The target is an SMI1/KNR4 family protein from Pseudomonas: MKNSVEIRKLIDEITSAELFEGDYGDCISNVDAILGGVEELDRKSVPADYLEFLASFGFGELDAAFYVDDGPESYSAICGRKVEKYEGIYVIGGDSSDLLYAFDAKNDWQVVGVSSESDEVDVLASNFFDFILERLKCIKSMIEWRAAR

The starting design, our first baseline, is a 94-residue minibinder: GSGYKDLDPEEVREVLEVIKLSPEAFEELKRRVRELRERLEEDPSRVIETFALPVSDDLLVRVRLVGLKVKLTFFYADGSSQRFKMRIEDVLRQ

A model of the two together, with the target as the first chain:
Amino acid sequence: MKNSVEIRKLIDEITSAELFEGDYGDCISNVDAILGGVEELDRKSVPADYLEFLASFGFGELDAAFYVDDGPESYSAICGRKVEKYEGIYVIGGDSSDLLYAFDAKNDWQVVGVSSESDEVDVLASNFFDFILERLKCIKSMIEWRAAR
Amino acid sequence: GSGYKDLDPEEVREVLEVIKLSPEAFEELKRRVRELRERLEEDPSRVIETFALPVSDDLLVRVRLVGLKVKLTFFYADGSSQRFKMRIEDVLRQ
């Protein structure tokens, strides 16, 4: 995977920080088990970079403000009923500000933000790898800023 | 520590019994879970609720409700933590 060295470096820096708060670290060992949260017709389309991330880099909470779930889950399963505007939305994580991160299966599995403050999902990245790399850089920058104060 | 631990029914009961050491904390957990469930019927875009339960001088529980899922972080006085996940129905059955 491209940039895997940078991702591992960022994760190591974040998780070794003195004031780090989180439980990040476990990796999935059974991809088929986590795909149970995905509609059968969509399972083969789940992004490979996301699955590789879960298997190689792990899941969990990074600095108490951002987390990656241990698998995708449809929005309908999360809220317990079908909601037309969230059809094809598969939640993969979130943050402490009531923002959920998800794939939008109806729009090329791009990464979107879902919040109650918008009628539409916000496109964040075209793929998981770009999304997670940017999030890790942001977290690292916040840790550096706090440590310098 | 690992991510949120997925629990079997016996483990769910054991985790909730710790919170029940404070009846007030457990009643607050149930109240918030019921309120979120009712809110989801009216507005499925408001799926997140986060709050803290001070169970004892030695245990604070941070709760993150994400729709029908309950994510619990136990913060202990020694600075260690544990994370658990279950469903809102698991809470309501107790």

The site combines a hydrophobic stretch of target helix, carrying Y75, I78 and C79, with loops rich in acidic residues, including D23, E61, D69, D70 and E73. The binder meets the helix largely with nonpolar side chains, while lysines and arginines on its strands pair with the acids. All structures and binding outcomes here are a model's predictions, not experimental measurements.

## Candidate 1: L68→D

The binder loop substitution L68→D is predicted to weaken binding severely. Leucine lies against target C79 and G80, and its backbone hydrogen-bonds to that of target I78. With aspartate, the model cannot place the binder reliably, plausibly because burying a charge there is costly. L68 stays.

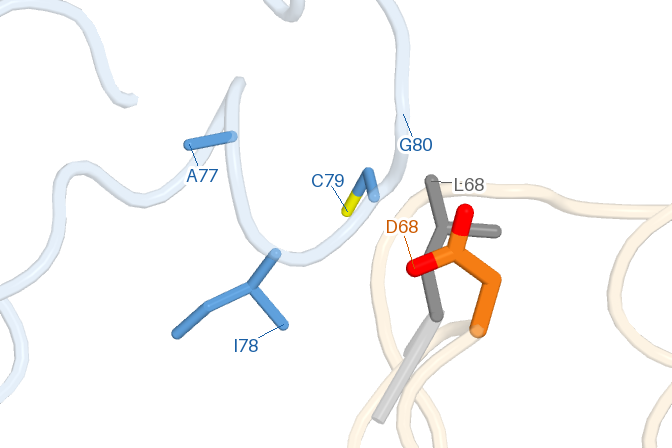
L68→D, with the old side chain in gray, the new in orange, and target A77, I78, C79 and G80 in blue. Each close-up shows one of several predicted models, with close polar atoms joined by dashes; some don't hold up in repeat predictions, and the text doesn't count them.

## Candidate 2: E41→N

With E41→N, in the binder's second helix, predicted binding is essentially unchanged. The backbone of E41 hydrogen-bonds to target R81, whereas asparagine only grazes that residue, so the bond seems to contribute little. The baseline stands.

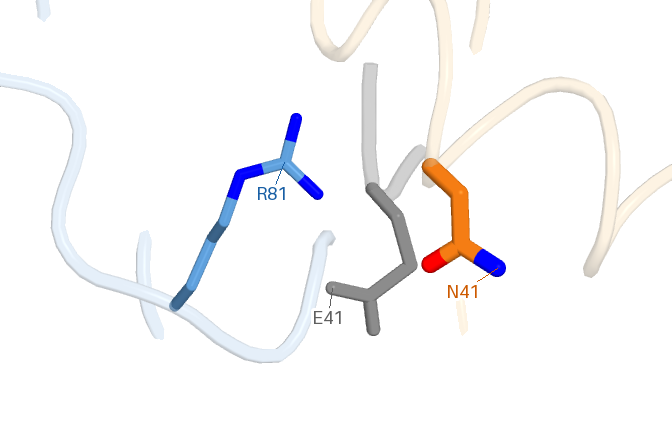
E41→N beside target R81.

## Candidate 3: V66→I

V66→I, on the second strand, leaves predicted affinity about level. Both side chains rest on target I78. Elsewhere, binder G1 gains a hydrogen bond to target S29, while binder E41 and P44 lose contact with target R81, and P44 with target C79 too. Isoleucine is not adopted.

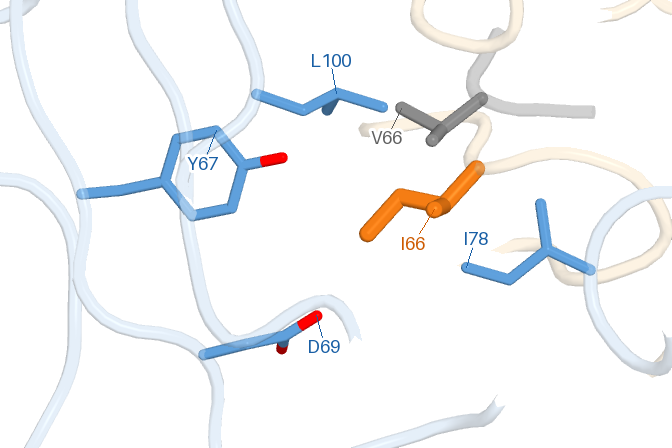
V66→I with target Y67, D69, I78 and L100.

## Candidate 4: E41→S

E41→S makes no appreciable difference to predicted binding and is not kept. Like asparagine, serine scarcely reaches target R81, again suggesting a tolerant position. A salt bridge appears between binder R46 and target D98 without a net benefit.

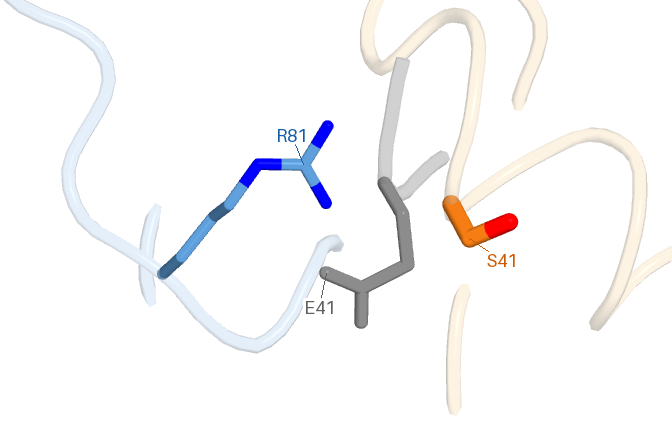
E41→S beside target R81.

## Candidate 5: V66→L

Predicted affinity rises with V66→L, which becomes the baseline. Leucine still sits against target I78. Binder G1 gains hydrogen bonding to target S29, while binder E41, P44 and L68 lose contact with target R81, C79 and G80, respectively.

Isoleucine causes similar shifts without the gain, so the contacts alone do not explain it. Perhaps leucine, branching farther from the backbone, fits target I78 better.

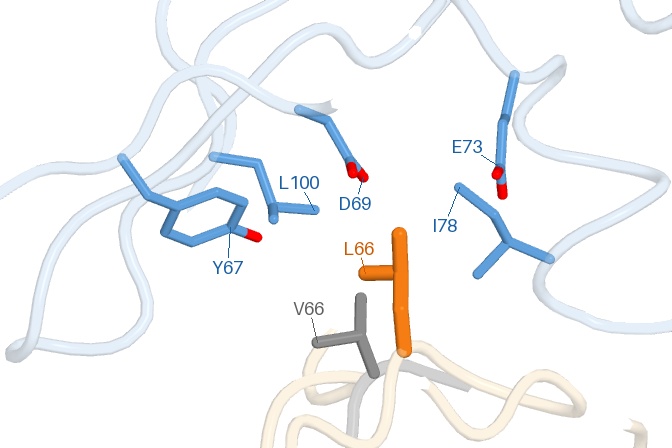
V66→L with target Y67, D69, E73, I78 and L100.

## Candidate 6: I48→Q

On the first strand, I48→Q is predicted to strengthen binding. Isoleucine leans on target D98 and L100. Glutamine keeps the L100 contact and hydrogen-bonds to target Y67 and the backbone of target D95 and L99. Its amide probably satisfies polar groups that a hydrocarbon cannot. The baseline now carries both Q48 and L66.

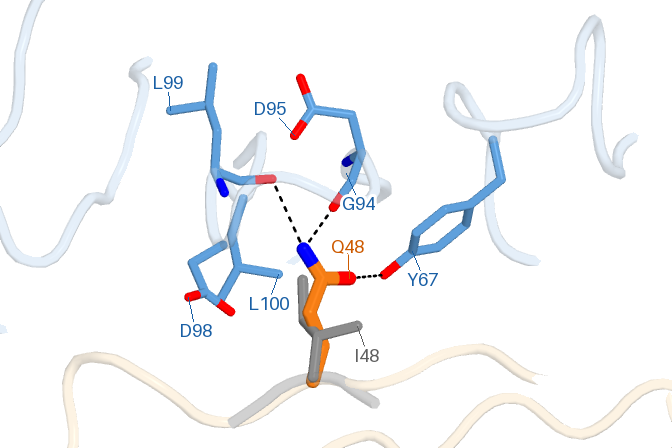
I48→Q among target Y67, G94, D95, D98, L99 and L100.

## Candidate 7: L66→Y

L66→Y makes the design less likely to bind, by the model. Tyrosine retains leucine's contact with target I78 and reaches target V91, and binder P44 regains target C79 and R81. The added contacts do not account for the decline, though the bulky ring or its hydroxyl may be awkward to accommodate. Leucine remains.

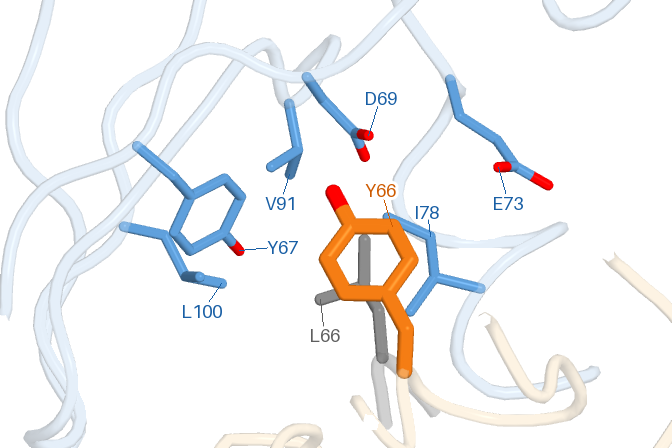
L66→Y with target Y67, D69, E73, I78, V91 and L100.

## Candidate 8: T73→V

Predicted binding holds steady after T73→V, on the third strand. Threonine hydrogen-bonds to target D23; the similarly shaped valine touches that aspartate but cannot make the bond. The hydroxyl therefore looks dispensable, though the baseline keeps it.

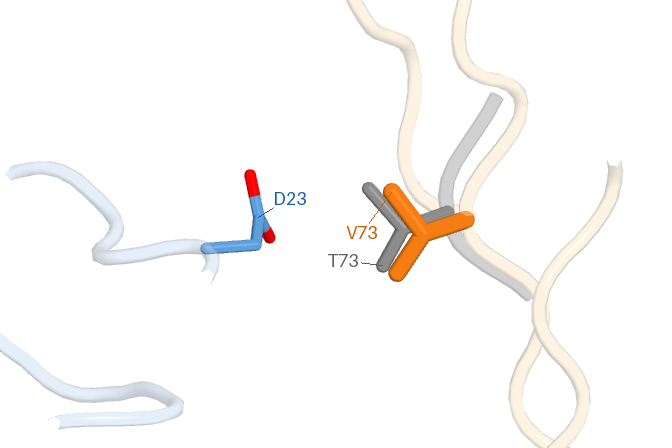
T73→V beside target D23.

## Candidate 9: V47→M

Predicted affinity falls with V47→M, in the loop before the first strand. Valine nestles against target Y75 and I78. Methionine also reaches target C79 and L100, but binder P44 loses target V83, and binder S45 loses target Y86. The longer side chain may displace its own loop, and it is not carried forward.

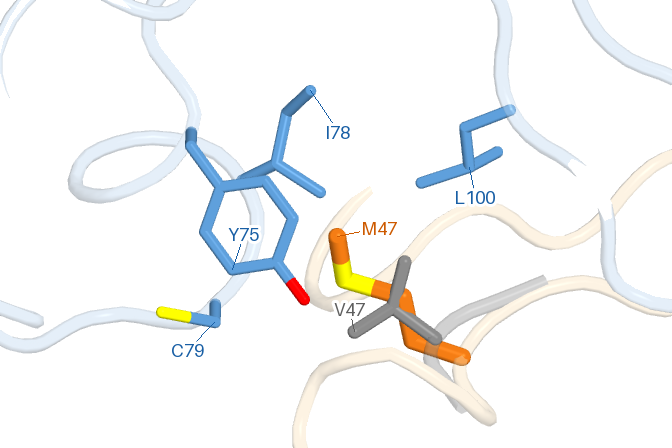
V47→M with target Y75, I78, C79 and L100.

## Candidate 10: S2→I

Near the binder's N terminus, S2→I leaves predicted binding much as it was. Serine only brushes target C27, I28 and F59, and isoleucine finds no consistent partner, so there is apparently little to lose. S2 stays.

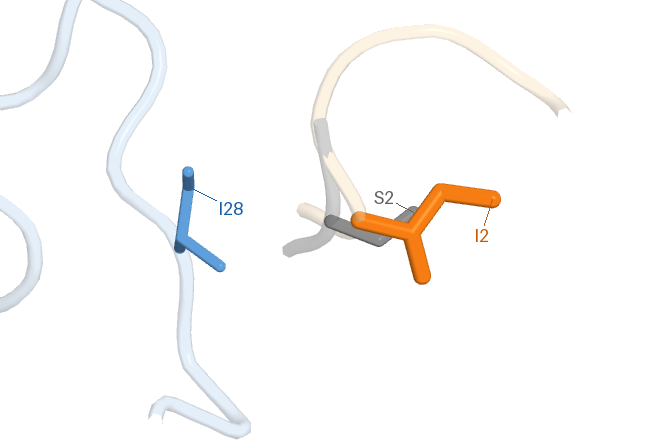
S2→I near target I28.

## Candidate 11: R46→H

Predicted binding is reduced by the loop substitution R46→H. Histidine preserves the contact with target S116 but loses arginine's salt bridge to target D98, presumably because it is shorter and mostly uncharged. New contacts from binder L40 and P44 around target C79 do not compensate, and arginine is retained.

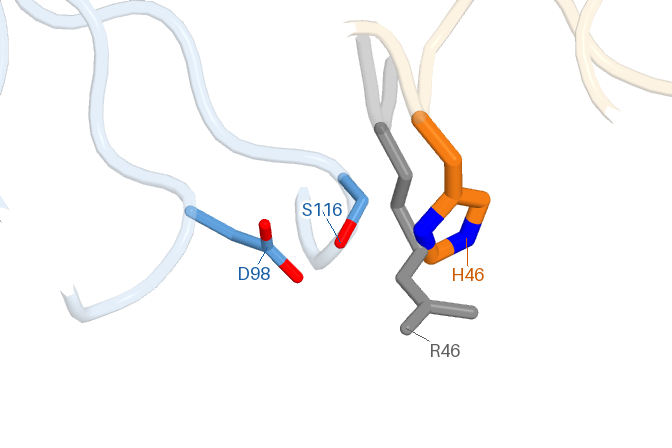
R46→H with target D98 and S116.

## Candidate 12: L66→R

L66→R is predicted to weaken binding. Arginine keeps leucine's contact with I78 on the target, reaches V91, hydrogen-bonds to Y67 and forms salt bridges with D69 and E73. Meanwhile, binder Y4 no longer rests against target D70. Stripping water from a charge beside hydrophobic residues may cost more than the new pairings return. The baseline keeps leucine.

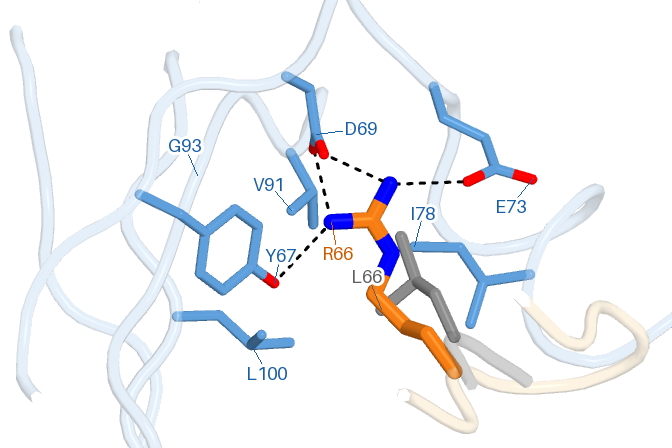
L66→R among target Y67, D69, E73, I78, V91 and L100.

## Candidate 13: K71→H

With K71→H, on the third strand, predicted affinity drops. Lysine forms salt bridges with target D69 and D70, whereas histidine makes only glancing contact with D69. Binder K85 picks up target D70 and binder R83 settles against target D23, yet this acidic loop still seems to favor a long, positive side chain at binder position 71. Lysine stays.

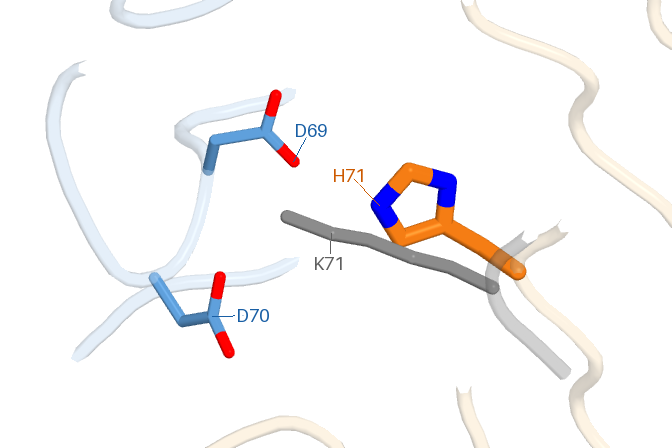
K71→H beside target D69 and D70.

## Candidate 14: V47→E

By the model, V47→E makes binding far less likely. Glutamate gives up valine's contacts with target Y75 and I78 and finds no lasting replacement. Binder S45 also loses target Y86, and binder R83 loses its salt bridge to target D23. A carboxylate probably suits neither this hydrophobic patch nor its acidic surroundings. Valine is kept.

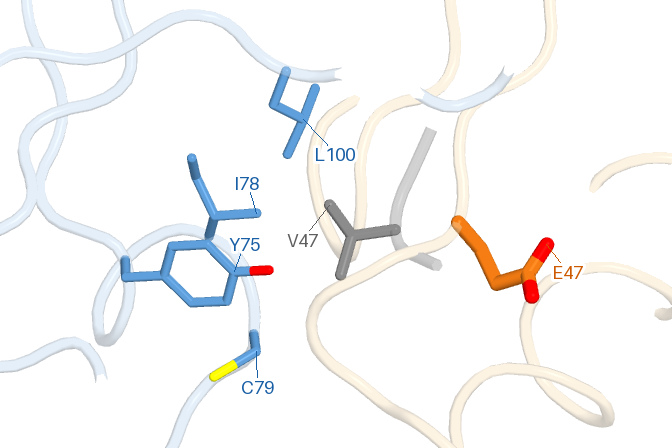
V47→E with target Y75, I78, C79 and L100.

## Candidate 15: S2→Y

S2→Y has little effect on predicted affinity. Despite its size, tyrosine merely skims target C27, I28 and F59, as serine does. Together with isoleucine, this points to a peripheral position, and the baseline is unchanged.

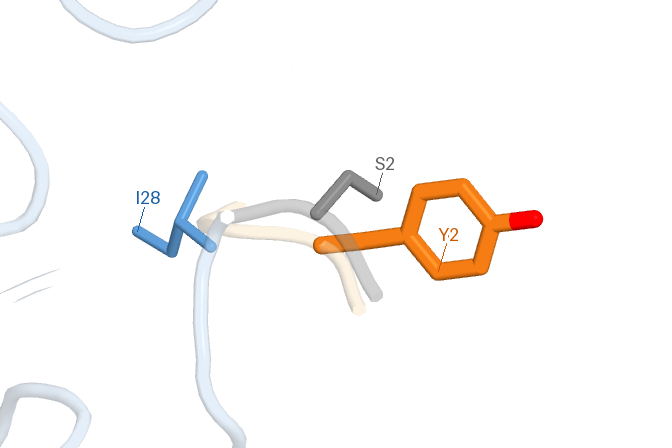
S2→Y near target I28.

## The final design

The best design carries I48→Q and V66→L, with a confidently modelled interface and predicted binding much improved over the start: GSGYKDLDPEEVREVLEVIKLSPEAFEELKRRVRELRERLEEDPSRVQETFALPVSDDLLVRVRLLGLKVKLTFFYADGSSQRFKMRIEDVLRQ

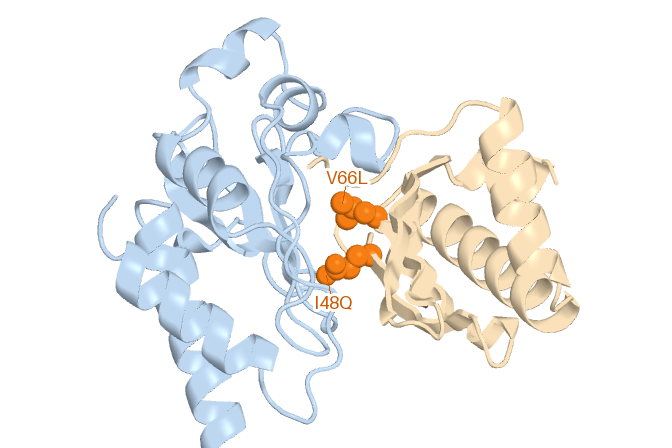
The final complex, with the target in pale blue, the binder in pale orange, and binder Q48 and L66 as orange spheres.

## What this target wants from a binder

Against the target helix bearing Y75, I78 and C79, the predictions favor aliphatic side chains of particular shapes: compact valine at binder position 47 and leucine at 66 and 68. Acids at 47 or 68 do the most predicted harm. Methionine at 47 and tyrosine or arginine at 66 are also disfavored, even though they touch more of the target.

At binder position 48, the model prefers glutamine, whose amide can hydrogen-bond to target Y67 and the backbone of target D95 and L99.

Facing the acidic loops, it favors long, positive side chains over histidine: binder R46 for target D98, and binder K71 for target D69 and D70. Binder R62, R64, K69 and R83 make further salt bridges, although no candidate tests them. Binder positions 2, 41 and 73 tolerate the substitutions tried, with no predicted gain.